The target is a four-helix bundle copper-binding protein from Cytophagales, and the chain shown may be one domain of it.

Target sequence: MEAMQHEHTHTDTCFDCAETCERCVTALLEMGEEDSKGHDLTACIKLCRDCADICTLCGRLEARGSQFMKSYMTVCAEACEACAAECEKHADHVAHCKACAEACRKCAEECRAMAA

Starting nanobody, the binder: QVQLQESGGGLVQAGGSLRLSCAASGSTSSIAIMGWYRQAPGKEREFVAGIFRSGRAAYADSVKGRFTISRDNAKNTVYLQMNSLKPEDTAVYYCAVILKGRFSGRISSEKEYNYWGQGTQVTVSS

Predicted structure:
């Protein structure tokens, strides 16, 4: 029914997560030492880059109904969980990390519910 | 292999509140999502609310701000707190679950709900 179809799909969740991770990486790479306040952001950048790529593929596989979707959901969930955990360390001092962690937690949760 | 039992329905005046409960038994570790549906006389069954094990919830637009879903994972029980009830909320309310591996990305996708309760009547008088 058209009235019921305003709800986000998992494809939307995957691509929202990928976009948020890309924006987070960009923001972290543009930060100077004053803005980072001495925090080491290397692990966050690495995990966000991986998560962005992994979630992009997740959205594509989900949209095409790939036979590999269920086995891939475990990989996607693991990447999103690792990225979220790292981003949460910086959520209080980097707004993009807070947003990224939230998107990754949502994506991981859906992936875990989809994986057997 | 999952059994669901609703409780808490009844008759209430418009503007009142009710709290529904649904206890799951059986293979409860396999439950990914718990949800509530309702069916009014002469209408199709419709999604009301659903909740992940994390506590993240989704609601039908018609109940947002008035209904709150919650779950107790240790008791395998889902609750629906219904406030500011309207005559339009009159329906049989059904508890239902999606098992791990069945979720397709939309918590409101009725066809994915594997097990259903018998329903509990909620009647809201004007």
């Amino acid at each position: 029914m058209e009235a019921m179809q305003h709800e986000h799909t998992h494809t939307d969740t995957c691509f929202d997560c990928a976009e948020t991770c890309e924006r987070c990486v960009t923001a972290l790479l543009e930060m100077g030492e004053e803005d980072s306040k001495g925090h080491d952001l290397t692990a966050c950048i690495k995990l966000c880059r991986d998560c962005a790529d992994i979630c992009t593929l997740c959205g594509r596989l989900e949209a095409r109904g790939s036979q590999f979707m269920k086995s891939y959901m475990t990989v996607c969930a693991e990447a999103c969980e690792a990225c979220a955990a790292e981003c949460e360390k910086h959520a209080d001092h980097v707004a993009h990390c807070k947003a990224c962690a939230e998107a990754c937690r949502k994506c991981a949760e859906e992936c875990r519910a989809m994986a057997a | 292999q999952v059994q669901l039992q609703e409780s808490g329905g009844g008759l209430v005046q418009a503007g009142g509140s009710l709290r529904l409960s649904c206890a799951a038994s059986g293979s409860t570790s396999s439950i990914a999502i718990m949800g509530w549906y309702r069916q009014a006389p002469g209408k199709e069954r419709e999604f009301v609310a659903g909740i992940f094990r994390s506590g993240r919830a989704a609601y039908a637009d018609s109940v947002k701000g008035r209904f709150t879903i919650s779950r107790d994972n240790a008791k395998n029980t889902v609750y629906l707190q219904m406030n500011s009830l309207k005559p339009e909320d009159t329906a049989v309310y059904y508890c239902a679950v999606i098992l791990k591996g069945r979720f397709s990305g939309r918590i409101s996708s009725e066809k994915e709900y594997n097990y259903w309760g018998q329903g509990t009547q909620v009647t809201v008088s004007s």

Residues are numbered in order along each chain, and every structure and binding effect described here is a computed estimate, not a measurement, that only experiments could confirm.

What happens when Ser108, in the binder's CDR3 loop, becomes tryptophan, S108W? The mutant is predicted to bind more weakly, so the parent sequence stays as it is. In the parent, Ser108 makes a hydrogen bond to the target's Glu7. The model finds no dependable placement for the mutant, so the fate of that bond is unknown. A likely reason is size: tryptophan is far bulkier than serine.

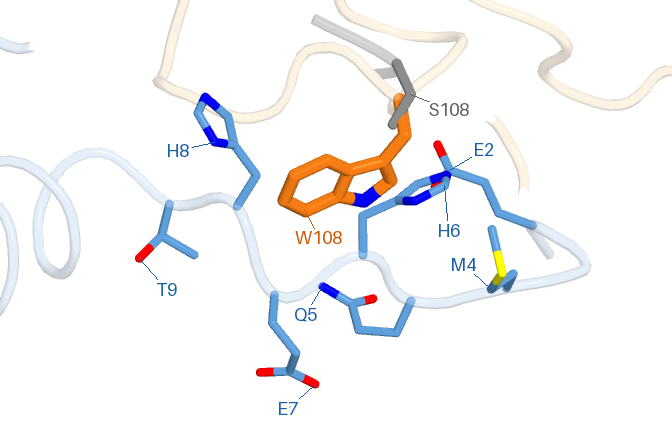
Close-up of S108W, with the old side chain in gray, the new one in orange and target residues, including Met4, Glu7 and His8, in blue. In every panel, a dashed line is a polar contact in that particular model; the description keeps to bonds found in a majority of the models.

What if two CDR3 residues change together, F103N + G105L? This pair is predicted to diminish binding, and the parent sequence is kept. Phe103 of the binder packs against the target's Glu110, Ala113 and Met114, while Gly105 only grazes His8, Thr9, His10 and Met114. No trustworthy pose emerges for the mutant. Asparagine is polar and lacks an aromatic ring, which may cost packing at 103, but leucine at 105 could equally be to blame.

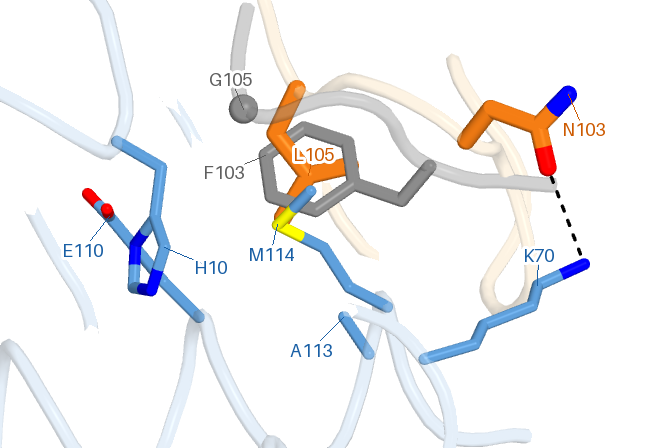
Close-up of F103N + G105L beside the target's His10, Lys70, Glu110, Ala113 and Met114.

How does the interface respond to F52V + R106K, one substitution in CDR2 and one in CDR3? The double mutant is predicted to bind more weakly and is set aside. In the parent, the binder's Phe52 packs on the target's Glu109 and Glu110, and its Arg106 lies only lightly against Glu7 and Thr9. The new contacts cannot be read reliably. Valine offers less surface than phenylalanine, a plausible loss, whereas lysine at least keeps the positive charge; the pair does not show which change matters.

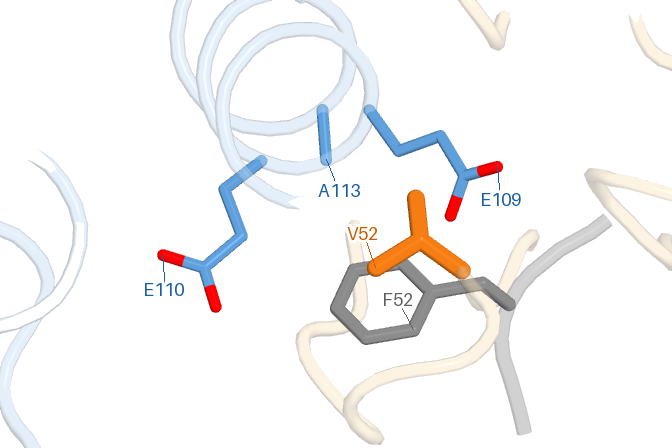
Close-up of F52V, with the target's Glu109, Glu110 and Ala113.

Can CDR3 accept F103L + I107V? Binding is predicted to diminish, and the parent sequence remains unchanged. Phe103 starts out packed on the target's Glu110, Ala113 and Met114; Ile107 uses its backbone for a hydrogen bond to Glu7. The mutant's own arrangement is left unsettled by the model. Leucine is greasy but not aromatic, so the missing ring may matter, though the change at 107 travels with it and cannot be excluded.

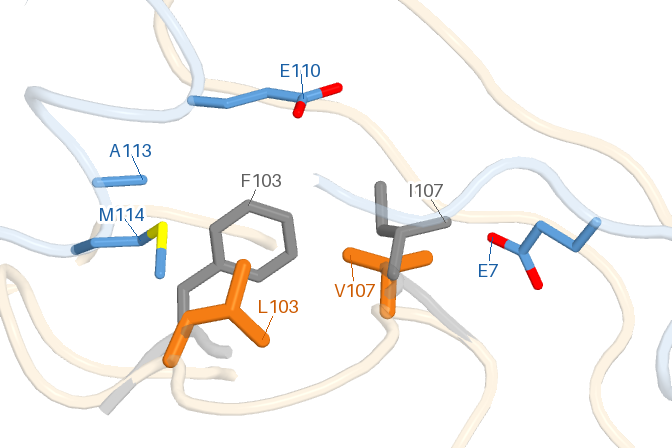
Close-up of F103L + I107V, laid onto the earlier design's pose, with the target's Glu7, Glu110, Ala113 and Met114.

What does A32I + R106H do, pairing a CDR1 residue with one in CDR3? The mutant is predicted to bind more weakly, and neither substitution is carried forward. The binder's Ala32 packs on the target's Ala113, and Arg106 has slight contact with Glu7 and Thr9. Where the replacements would sit is uncertain. Isoleucine is bulkier than alanine, and histidine carries less positive charge than arginine; either could hurt, and this pair cannot tell them apart.

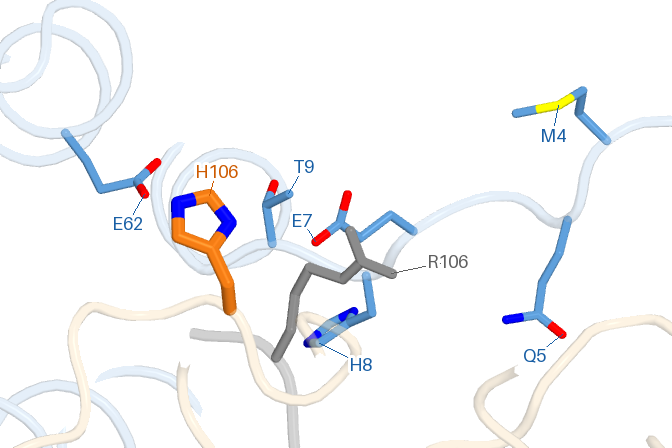
Close-up of R106H, with target residues including Glu7, Thr9 and Glu62.

And if that same histidine comes with a different partner, G105L + R106H? Again the mutant is predicted to bind more weakly, leaving the parent sequence in place. Both binder residues begin with only marginal contacts: Gly105 near the target's His8, Thr9, His10 and Met114, Arg106 near Glu7 and Thr9. The model gives no firm view of what replaces them. Leucine adds bulk where glycine has no side chain, which may be awkward, but the histidine remains an equal suspect.

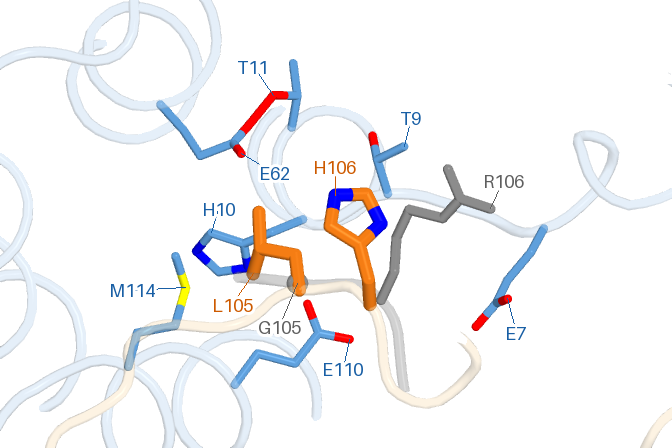
Close-up of G105L + R106H, laid onto the earlier design's pose, with target residues including Glu7, Thr9, His10 and Met114.

What if Arg56, in the binder's CDR2, becomes leucine, R56L? The substitution is predicted to diminish binding, so arginine stays. In the parent, Arg56 forms salt bridges with the target's Glu109 and Glu110 and packs on Lys106 and Glu109, despite sharing a positive charge with that lysine. The mutant's pose is too uncertain to describe. Charge is the likely reason: leucine has none, so it cannot form salt bridges with the two glutamates.

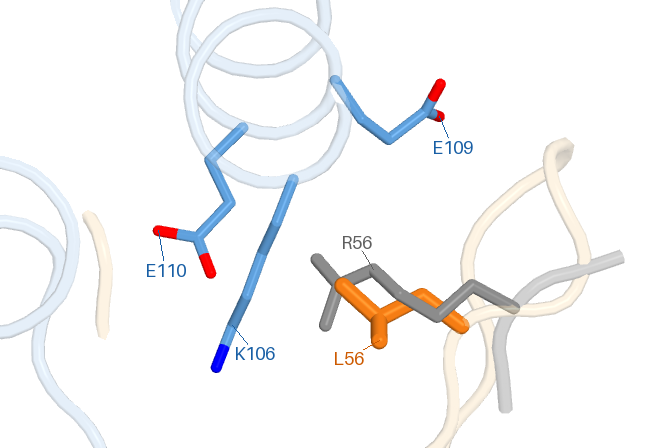
Close-up of R56L, with the target's Lys106, Glu109 and Glu110.

Does the CDR3 pair F103V + I107L fare differently from the earlier one at the same positions? It does not: this mutant too is predicted to bind more weakly, and the parent sequence stands. The starting contacts are the same, with Phe103 packed on the target's Glu110, Ala113 and Met114, and the backbone of Ile107 hydrogen-bonded to Glu7. The altered contacts cannot be modelled with assurance. Valine is smaller than phenylalanine and has no ring, a possible cause that the paired change leaves unproven.

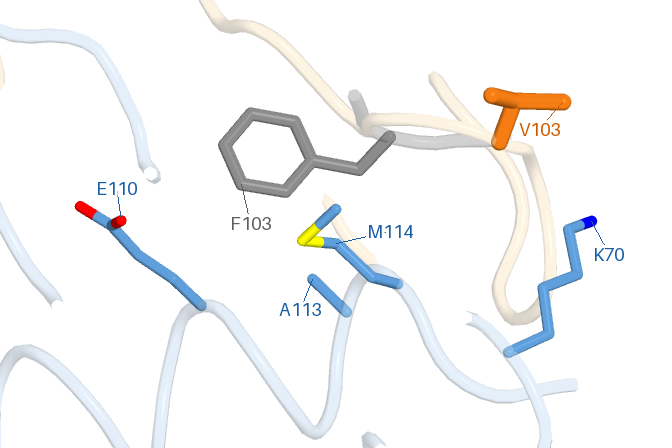
Close-up of F103V, laid onto the earlier design's pose, with the target's Lys70, Glu110, Ala113 and Met114.

What follows from F103Y + S104R, two neighbours in CDR3? This mutant is predicted to bind more tightly, and both substitutions pass into the new parent sequence. Tyr103 keeps the packing that Phe103 had on the target's Glu110, Ala113 and Met114. Ser104 had only a faint touch on Glu62 and Met114; Arg104 now packs on Lys70, although the two positive charges should repel. Tyrosine preserves the aromatic ring, which fits the retained packing, but the gain itself cannot be assigned to either change.

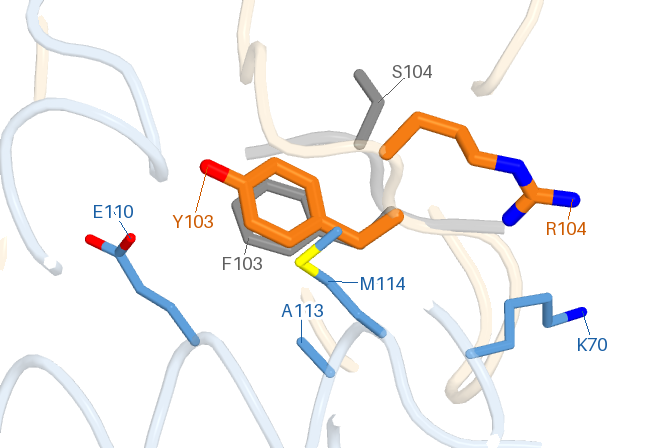
Close-up of F103Y + S104R, with the target's Lys70, Glu110, Ala113 and Met114.

What does a ring do at the start of this stretch of CDR3, where Lys100 becomes tyrosine, K100Y? The mutant is predicted to bind far more tightly, and Tyr100 joins the parent sequence. Lys100 had little more than a passing contact with the target's Ala113. Tyr100 packs on both Arg112 and Ala113. The likely reason is its broad aromatic side chain, which offers these residues more surface to rest against.

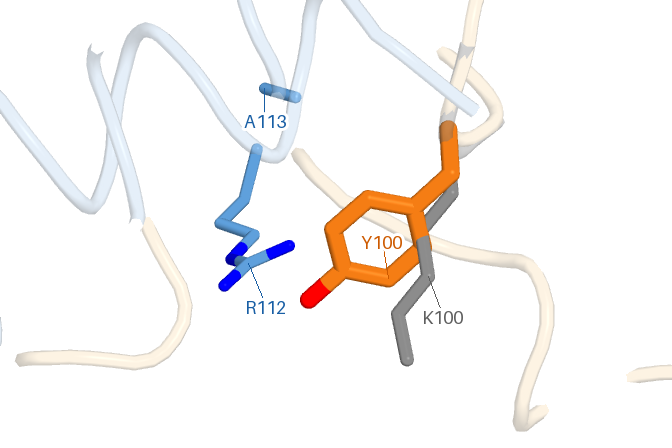
Close-up of K100Y, with the target's Arg112 and Ala113.

How does CDR2 take an acid at position 54, S54D? This substitution is predicted to diminish binding greatly, and the parent sequence keeps its serine. Ser54 hydrogen-bonds to the target's Glu109 through both its backbone and its side chain. No reliable contacts can be given for the aspartate. Charge offers a simple explanation: a negative side chain placed near a negative glutamate would be expected to repel it.

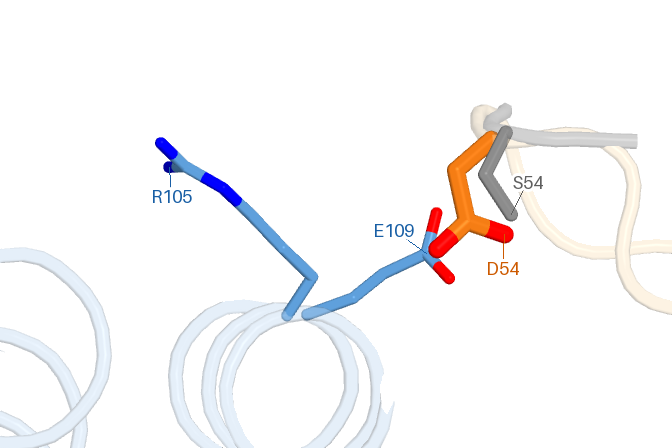
Close-up of S54D, laid onto the earlier design's pose, with the target's Arg105 and Glu109.

With Tyr103 now in the parent, what if it alone becomes methionine, Y103M? The mutant is predicted to bind far more weakly and goes no further. Tyr103 packs on the target's Glu110, Ala113 and Met114; the model does not resolve where Met103 would go. Because nothing else changes, the loss belongs to this position. Methionine is sizeable and hydrophobic but has no aromatic ring, so the ring itself is probably what is missed.

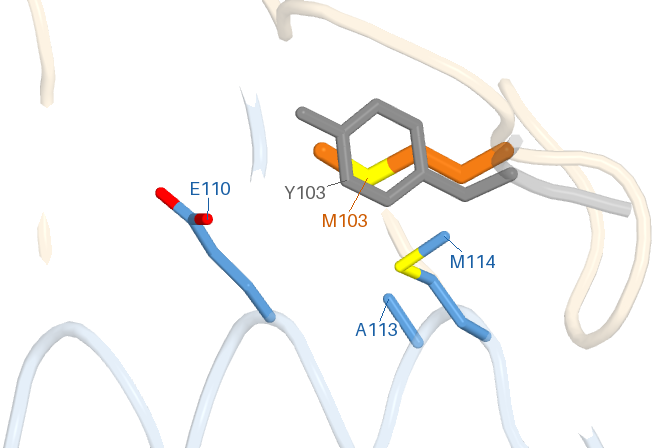
Close-up of Y103M, with the target's Glu110, Ala113 and Met114.

Could position 108 in CDR3 prefer a tyrosine, S108Y? Binding is predicted to become much weaker, so Ser108 is retained. In the current parent it packs on the target's Met4 and hydrogen-bonds to Glu7 through both backbone and side chain. The tyrosine's contacts are not defined with any certainty. Tyrosine still has a hydroxyl group, so lost polarity is a poor explanation; its bulk is the likelier problem, as it may be for tryptophan here.

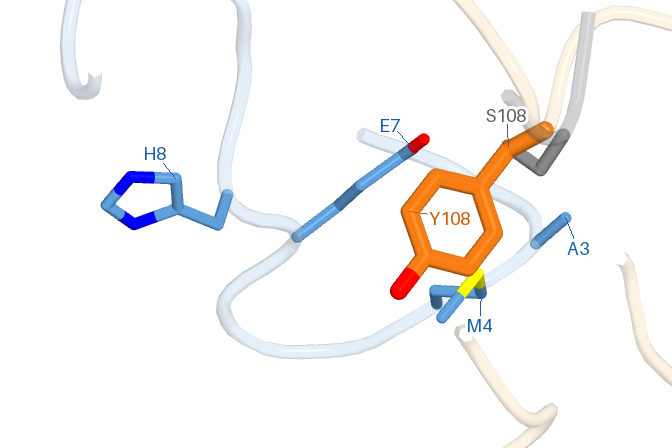
Close-up of S108Y, laid onto the earlier design's pose, with the target's Ala3, Met4, Glu7 and His8.

What do S30R + R53K change, one in CDR1 and the other in CDR2? Predicted binding is essentially unchanged, and the parent sequence is kept. Ser30 has no lasting contact with the target, and neither does Arg30. Arg53 just reaches the target's Glu109, and Lys53 does the same. The lysine preserves the positive charge, so little would be expected to shift at that contact.

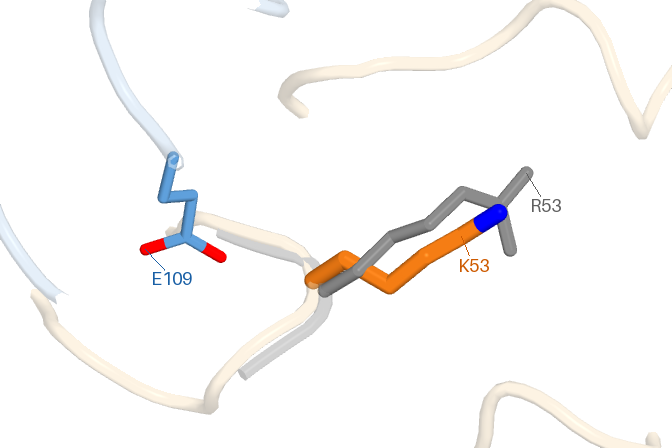
Close-up of R53K, with the target's Glu109.

What becomes of F52L + G101K, which alters CDR2 and CDR3 at once? The mutant is predicted to bind far more weakly, and the parent sequence holds. Phe52 packs on the target's Glu109 and Glu110. Gly101 works through its backbone, hydrogen-bonding to Lys70 and to the backbone of Ala113. The model cannot place the new residues convincingly. Leucine lacks phenylalanine's ring, and lysine brings bulk and charge near the target's Lys70; the blame cannot be divided.

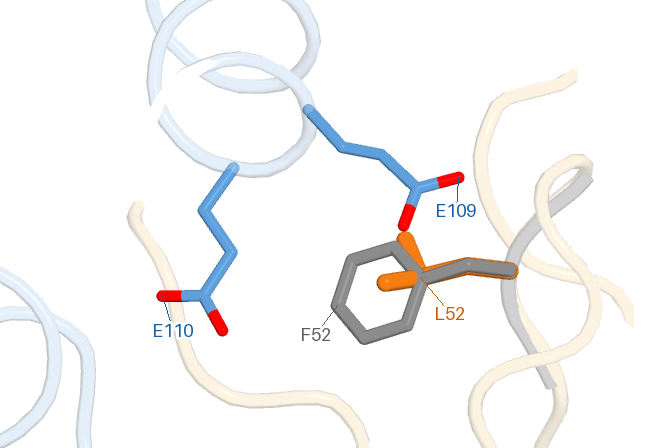
Close-up of F52L, laid onto the earlier design's pose, with the target's Glu109 and Glu110.

Does reversing a charge in CDR3 matter at position 102, R102E? Hardly: the mutant is predicted to bind about as well as the parent sequence, which is retained. Arg102 makes only a fleeting contact with the target's Ala113, and Glu102 does likewise. With an uncharged neighbour and so slight a touch, the sign of the charge probably has little to act on.

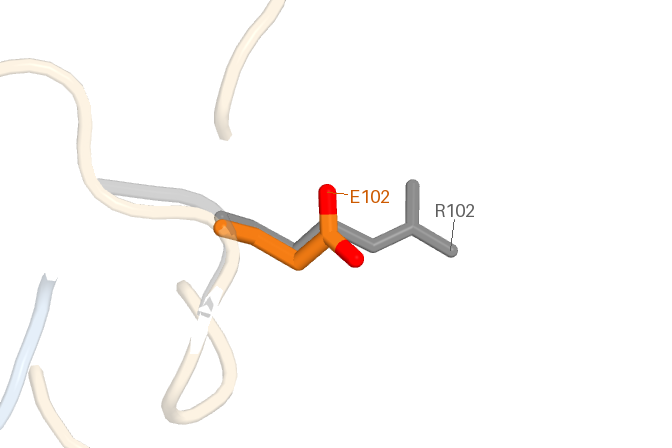
Close-up of R102E, where no target residue is near enough to be drawn.

What if CDR2 carries R53K + A58F? Predicted binding stays level, so neither change is adopted. Lys53 repeats Arg53's light touch on the target's Glu109. Ala58 scarcely meets Met4, whereas Phe58 packs on His8. Elsewhere, the binder's Arg56 no longer packs on the target's Glu110, and the backbones of Ile107 and Ser108 lose their hydrogen bonds to Glu7. The larger side chain's new contact may simply be offset by these losses.

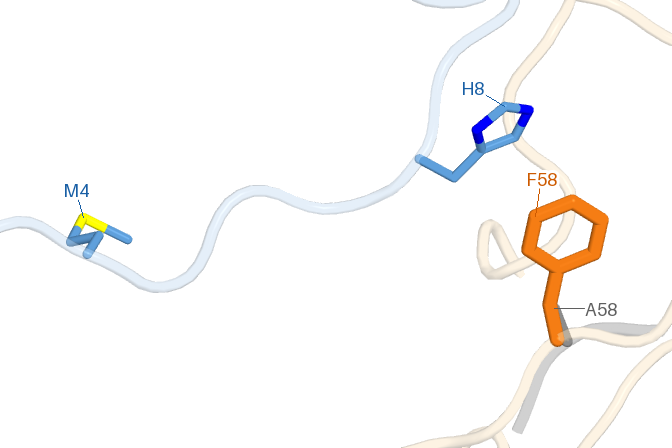
Close-up of A58F, with the target's Met4 and His8.

And S30R + E112Q, in CDR1 and CDR3? This mutant is predicted to boost binding, and both substitutions enter the parent sequence. Yet neither position has a steady contact with the target, before or after. The one gain appears elsewhere, where the binder's framework residue Ala60 now packs on the target's Ala3. That small contact does not clearly explain the improvement, and the pair leaves open which substitution is responsible.

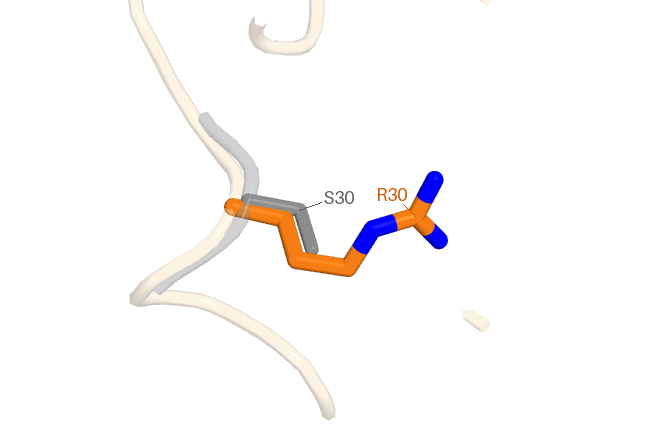
Close-up of S30R, where no target residue is near enough to be drawn.

Which sequence comes out best? It is the last parent, carrying S30R + K100Y + F103Y + S104R + E112Q, and it is predicted to bind far more tightly than the starting nanobody.

Best design: QVQLQESGGGLVQAGGSLRLSCAASGSTSRIAIMGWYRQAPGKEREFVAGIFRSGRAAYADSVKGRFTISRDNAKNTVYLQMNSLKPEDTAVYYCAVILYGRYRGRISSEKQYNYWGQGTQVTVSS

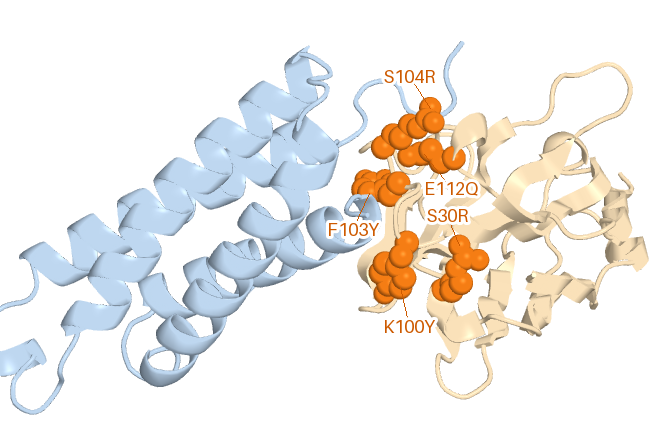
The whole final complex, with the target in pale blue, the binder in pale orange and the side chains that differ from the start as orange spheres.

So what does this target want from a binder? The predictions favor aromatic side chains in CDR3 facing the end of the target chain. Tyrosine at 100 outdoes lysine by packing on the target's Arg112 and Ala113. At 103, phenylalanine and tyrosine both pack on Glu110, Ala113 and Met114, while methionine alone costs much; asparagine, leucine and valine also fail, though only in pairs. Phe52 seems to play a similar part against Glu109 and Glu110, but its replacements were never tried alone.

They also favor matching the target's acidic residues. Arg56 should keep its positive charge for Glu109 and Glu110, and Ser54 should stay small and uncharged beside Glu109, where an added acid is expected to repel. Arg106 forms a salt bridge with Glu7 in the final model, so keeping it looks sensible, although lysine and histidine there were tested only in company.

Position 108 calls for a small side chain: serine bonds to Glu7, and both large aromatics weaken predicted binding. Leaving Ala32, Gly101, Gly105 and Ile107 alone is the cautious choice, since every change at them came with another and did worse. Positions 53 and 102 look tolerant, with lysine and glutamate respectively making little difference. What to avoid, then, is bulk at 108, a negative charge at 54, the loss of charge at 56 and the loss of the ring at 103.